The target is a bacterial protein-tyrosine-phosphatase.

Target sequence: MLSFFKNKVSITTLFTNEFVDIHSHLLPGIDDGSKNMDETIALIKKMRGYGIQNFIITPHIMEGVWENSIDTILPKLTALKSELESHNLTDISIRAAAEYMLDSNFNRLLEQQQLLPLKDTKILIEMSYINPPVNLYEILFNIQIAGYQPILAHPERYSFFHKKHNEYAKLKEAGCLFQLNLLSLSNYYGKDTHKIALRLLEDNLIDFVGTDTHANRHLSYLESINNPKILKLIAPIFKNNAEFK

Starting minibinder sequence: MEKVKKKLEKRLEKILEKLEVSPDGKILTFYGRTLDGKKRFTVIIEVPPVADEEDYPVDQIAFDVLQAEKAVAAQ

Computed backbone of the complex, before any changes:
């Protein structure tokens, strides 16, 4: 008889009450994440079961695709907080920021100081997976001159960097922080992304982690990460997320 | 790929005249017209194979095509 009662050591055992998930798409009906409030509550309950009590939800703001703003995000956050209360989920701390595409609208919001940070001055940004902005380093400079600190989401997912590994160090030298997508430690985004995620950790380039949860399928893949070498490599980084509490 | 093609066609419906997908699914060719109807443009995107259709980068592809429309319209 197999010992199926022994504790499985999954990456989900690394969450503590100090951990803050800084990247998810849990606001209902606002982007490509959760479709409705029932789905949002179900996802939060499952993540709470892993020990995650602190969330900063980061809906997409992407010109022409996801036309979100502070004015679309905050009312949905208020509705979610009310719903959590009605479900007696009082141990859940939840805030909202955004995952900003580096587009023309972002530049306008930056100039107007109308960005929604994760905490203090730290903002979560993304790029197209196909091509970086032509003026990427100018944008990174402008972010910092404006008093913000950029965190690039899922740097491992940009295939245009995969054969140019020194570009990651250049981004870090330019002041960019990195948030690894935990699902890249599985095969969810493919073998190449997985390999790059591990190399970035081995090179000590990763600052923070996030789940990038959109749906239950992402949580199922998260549960599957149980390689002891991977867990040892990622465990120190989990503590960094407490900065956002 | 038919679900992905339909998603892209829906997202780009105001500017897209035709979307061609190569036989191996690696090359997408977008034939579009600016929102004001005055100019046509073509965008060719190479997309690496994806293991799961749910991970196909529809949003980023749509973003890139929309940025091309804006650049052509501003000429």

All structures and binding changes here were predicted by computer, and none was measured in the lab.

The first design combined F63->M and Q67->F in the binder's second helix. F63 had rested against target M62, M101 and D103, while Q67 only grazed target E63. Relative to the starting parent, the pair reduced predicted binding. The variant could not be placed reliably on the target, so there were no contacts to show which edit was responsible.

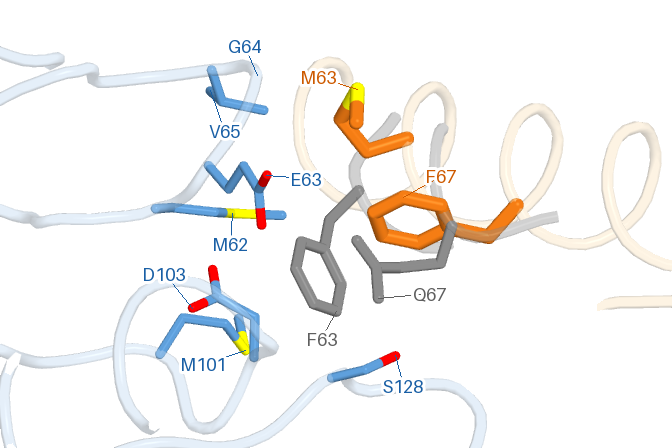
F63->M and Q67->F, with old side chains in gray, new ones in orange, and target residues including M62, E63 and M101 in blue. These views use one predicted model apiece and draw its polar contacts as dashes; the description keeps to bonds found in a majority of the models.

Next came I61->V and L66->R. Binder I61 had no stable target contact, and L66 lay against target G64. With these edits the modelled complex held about as well as before, and the parent stayed. V61 also lacked a partner, and R66 merely brushed target G64 and V65, suggesting that the leucine's contact mattered little.

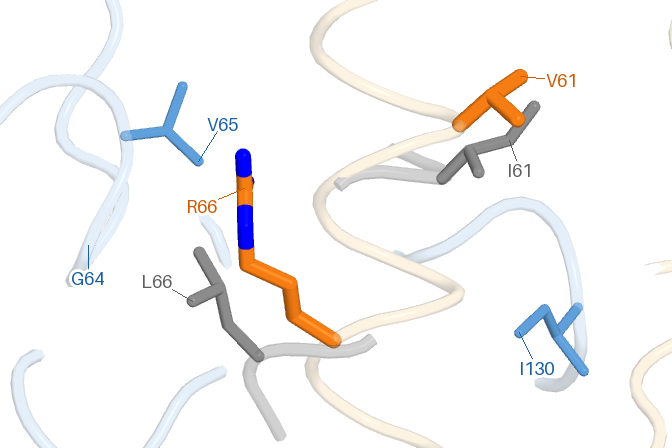
L66->R and I61->V with target G64, V65 and I130.

I45->W changed a residue in the binder's third strand that touched target I130. The verdict was neutral for predicted binding, and the edit was dropped. Tryptophan met the same I130, so its extra bulk apparently bought nothing.

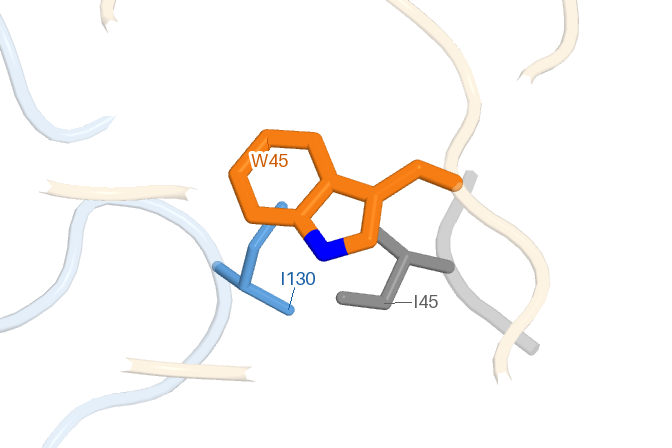
I45->W with target I130.

Another design paired F63->V, at the target's M62/M101/D103 patch, with D64->N. Binder D64 had hydrogen-bonded to target S128 and leaned on I130. This did essentially nothing to predicted binding, and the parent was retained. Valine still reached both methionines, while asparagine kept the aspartate's contacts and added a hydrogen bond to target N131. Each replacement seemed to preserve the main job of its position.

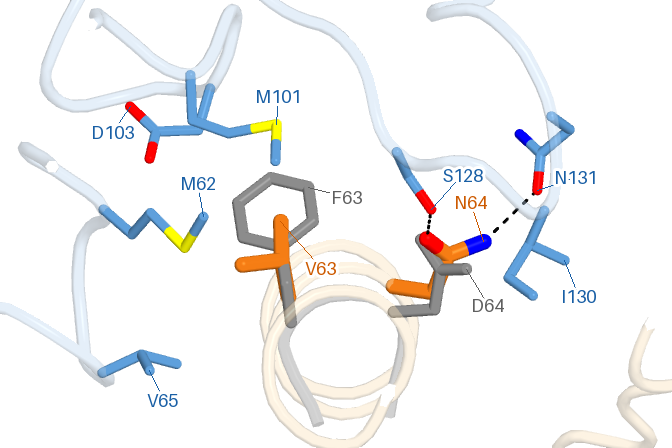
F63->V and D64->N with target M62, M101, S128, I130 and N131.

I61->T altered the second-helix residue that had no lasting contact with the target. Owing to this edit, the predicted complex weakened greatly, and it was discarded. No dependable pose emerged to explain why. Since valine had been tolerated here, the similarly sized but polar threonine may have disturbed the binder's own hydrophobic packing.

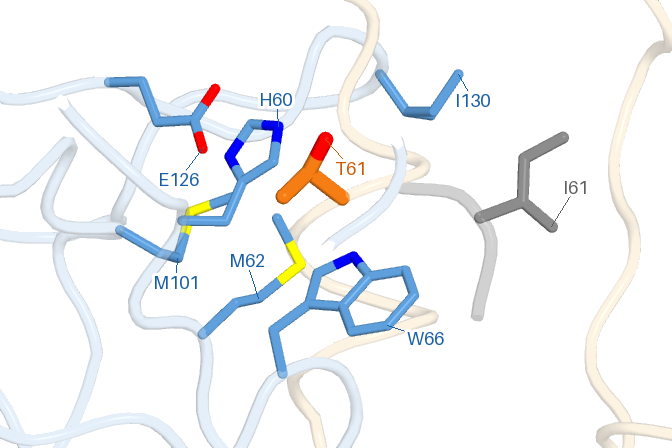
I61->T laid onto the parent's pose, with target M62, W66, M101 and I130.

E54->D shortened a binder loop residue that formed a salt bridge with target R217. The edit was judged neutral for computed binding and was not kept. Aspartate hardly reached R217, which suggested that this particular salt bridge was dispensable.

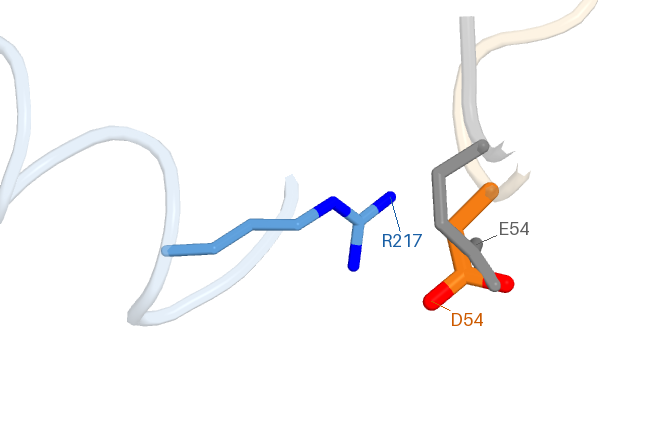
E54->D with target R217.

Q60->A trimmed a second-helix side chain that sat against target Y129. Predicted binding was much the same as the parent's, so the parent stood. Alanine only skimmed target S128 and Y129, and binder D52 picked up a salt bridge to target R217. The glutamine had probably contributed little, though the new bridge could have masked a loss.

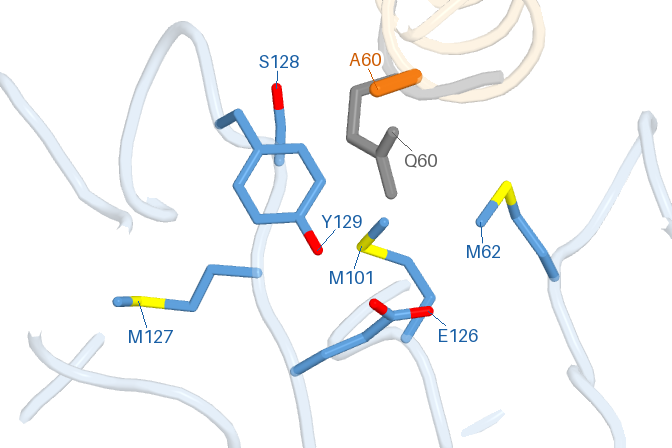
Q60->A with target E126, S128 and Y129.

F63->I and L66->P changed the binder residues facing the target's methionine patch and G64, respectively. Together they made the modelled complex far weaker, and both were rejected. There was no trustworthy pose. Proline inside a helix removes a backbone hydrogen bond, making it a plausible cause, but neither edit was tested alone.

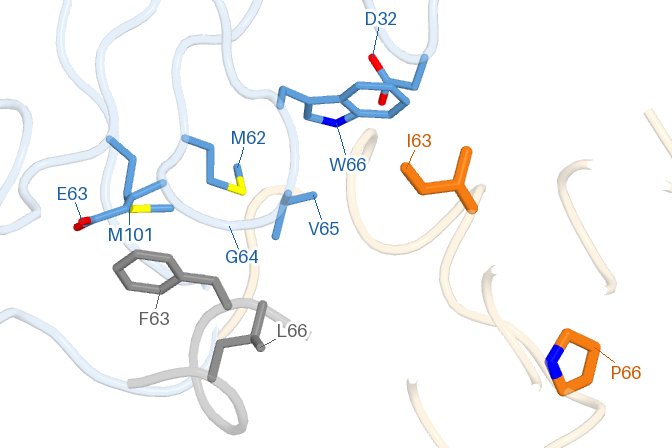
F63->I and L66->P laid onto the parent's pose, with target M62, G64 and M101.

Q60->H replaced the binder glutamine beside target Y129. The verdict was strongly stabilizing for predicted binding, and this design became the parent. The histidine kept the Y129 contact, reached target M62 and hydrogen-bonded to target E126. Its ring can pack and donate a hydrogen bond at once, which likely suited this partly hydrophobic, partly acidic site better than glutamine or alanine did.

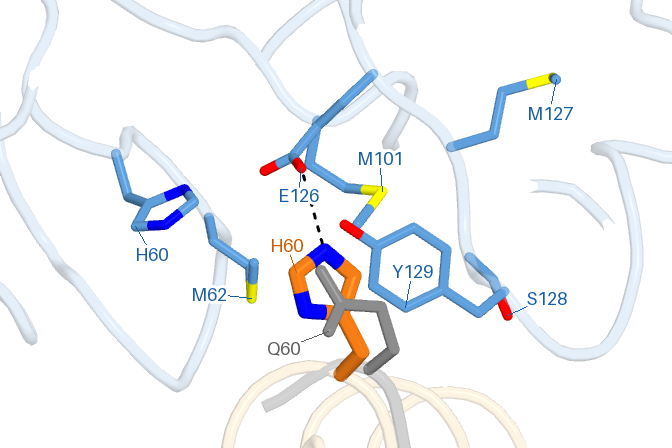
Binder Q60->H with target M62, M101, E126 and Y129.

On that parent, F63->Y was combined with D64->A, editing the ring on the target's methionines and the hydrogen-bond partner of target S128. The pair sharply reduced predicted binding and was dropped. Tyrosine kept the ring's contacts and also touched S128. Alanine still met target I130 but lost the hydrogen bond, and binder E54 lost its bridge to target R217. The missing bond or an awkwardly buried tyrosine hydroxyl could each have been costly.

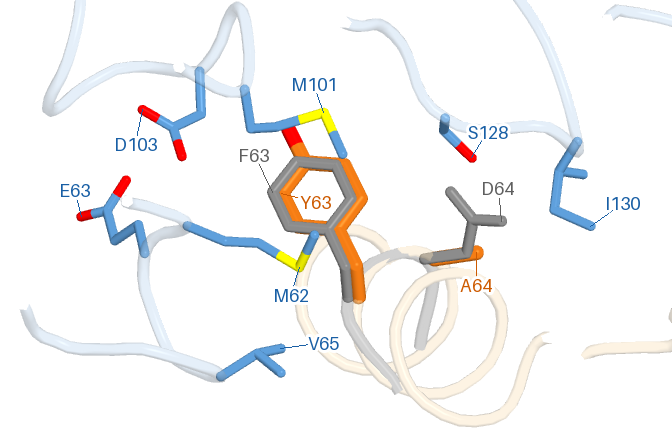
F63->Y and D64->A with target M62, M101, D103, S128 and I130.

D59->F came with F63->V, again at the methionine patch. Binder D59 had touched target V65 and hydrogen-bonded to W66, despite lying near the like-charged target D32. As a result of these edits, the predicted complex weakened severely, and the parent stayed. No reliable pose was found. Valine at 63 had been tolerated in another background, so suspicion fell on the loss of D59's hydrogen bonding or the bulk replacing it, without proof.

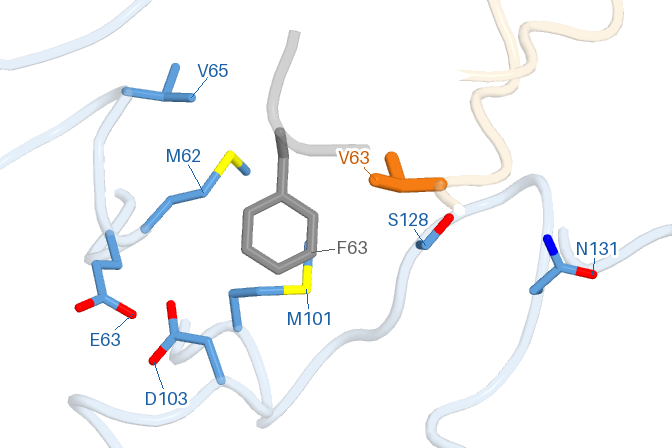
F63->V laid onto the parent's pose, with target M62, M101 and D103.

The next design carried R11->F and K70->T. In the binder's first helix, R11 had lain against target W66 and hydrogen-bonded to the backbone of V65, while binder K70 formed a salt bridge with target E63. The pair proved stabilizing for predicted binding and was carried forward. F11 settled against target V65 and W66, whereas T70 had no consistent partner, and binder E54's salt bridge also disappeared. An aromatic ring on that hydrophobic patch may have outweighed the lost polar contacts, although the edits were not separated.

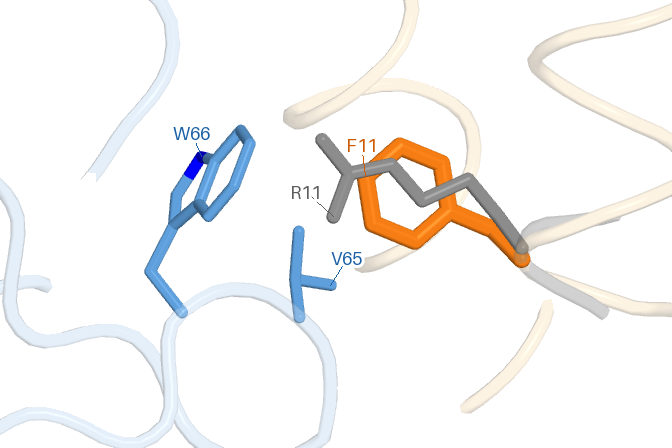
R11->F with target V65 and W66.

E54->D and D55->Q changed neighbouring acids in the binder loop. E54 touched target R217, while D55 formed a salt bridge with R217 and hydrogen bonds with target Y188 and H218. Compared with the parent, predicted binding fell, so neither edit was kept. D54 scarcely reached the arginine, and Q55 held only target Y188, bonding to its backbone. Because E54->D alone had been neutral earlier, losing D55's charge and partners was the likelier cause.

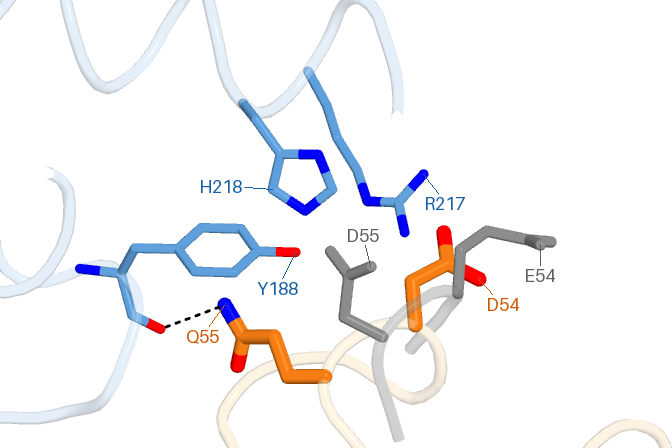
D55->Q and E54->D with target Y188, R217 and H218.

Y56->I and T70->K replaced two binder residues that had no persistent target contact. With both edits the modelled complex strengthened, giving a new parent. K70 restored the salt bridge to target E63, I56 found no steady partner, and binder H60 now also packed against target E126. The bridge offered a natural explanation, but an effect of I56 on the loop's shape could not be excluded.

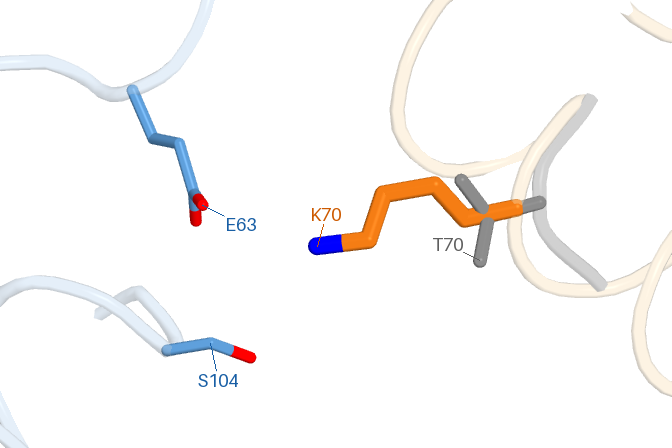
T70->K with target E63 and S104.

D55->L put a hydrophobic side chain in place of the binder aspartate that engaged target Y188, R217 and H218. The verdict was destabilizing for predicted binding, and the parent was kept. Leucine lay against target Y188 and Y189 without any of the polar bonds, and binder A51 lost its backbone hydrogen bond to target Y188. Together with the glutamine result, this suggested that the aspartate anchored the surrounding loop.

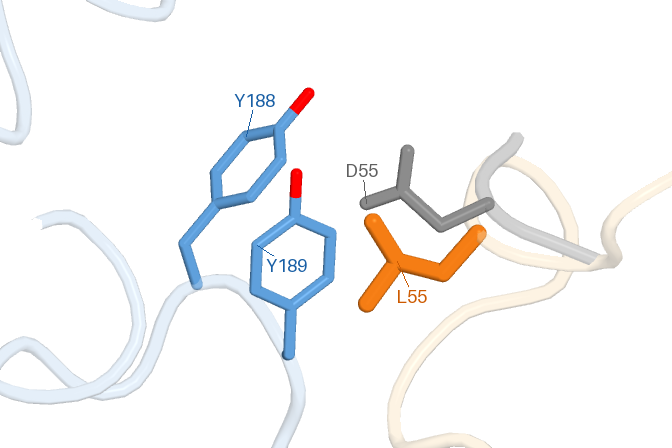
D55->L, with the parent laid onto the new pose, beside target Y188 and Y189.

The best design overall carried R11->F, Y56->I and Q60->H, with K70 back as it began, and its predicted binding was far better than the start's.

Its sequence: MEKVKKKLEKFLEKILEKLEVSPDGKILTFYGRTLDGKKRFTVIIEVPPVADEEDIPVDHIAFDVLQAEKAVAAQ

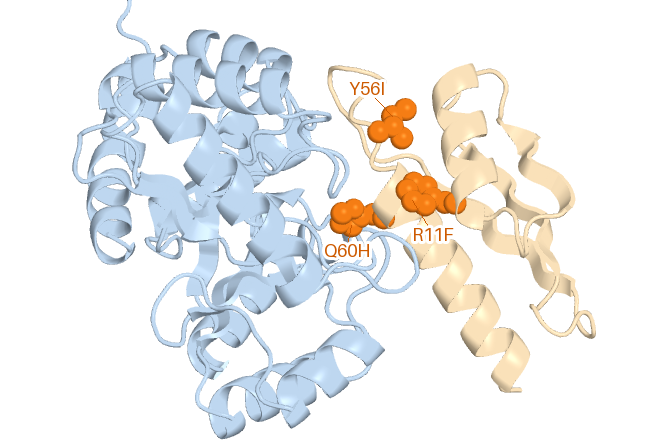
The whole final complex, with the target in pale blue, the binder in pale orange and side chains that differ from the start as orange spheres.

For this target, the predictions most clearly favored histidine at binder position 60, packing among target M62, M101 and Y129 while bonding to E126. They also favored aspartate at 55, facing target Y188, R217 and H218. With evidence only from paired edits, they supported phenylalanine at 11 against target V65 and W66, lysine at 70 opposite target E63, and isoleucine at 56. The better designs kept aspartate at 59 for target W66, phenylalanine at 63 on the target's methionines, and a hydrogen-bonding side chain at 64 for target S128.

The predictions argued against threonine at binder position 61, even without a target contact there, and against uncharged replacements for D55. Designs containing proline at 66, phenylalanine at 59 or alanine at 64 fared very poorly, though each also had an edit at 63. Extra bulk at 45 or a shorter acid at 54 made no appreciable predicted difference.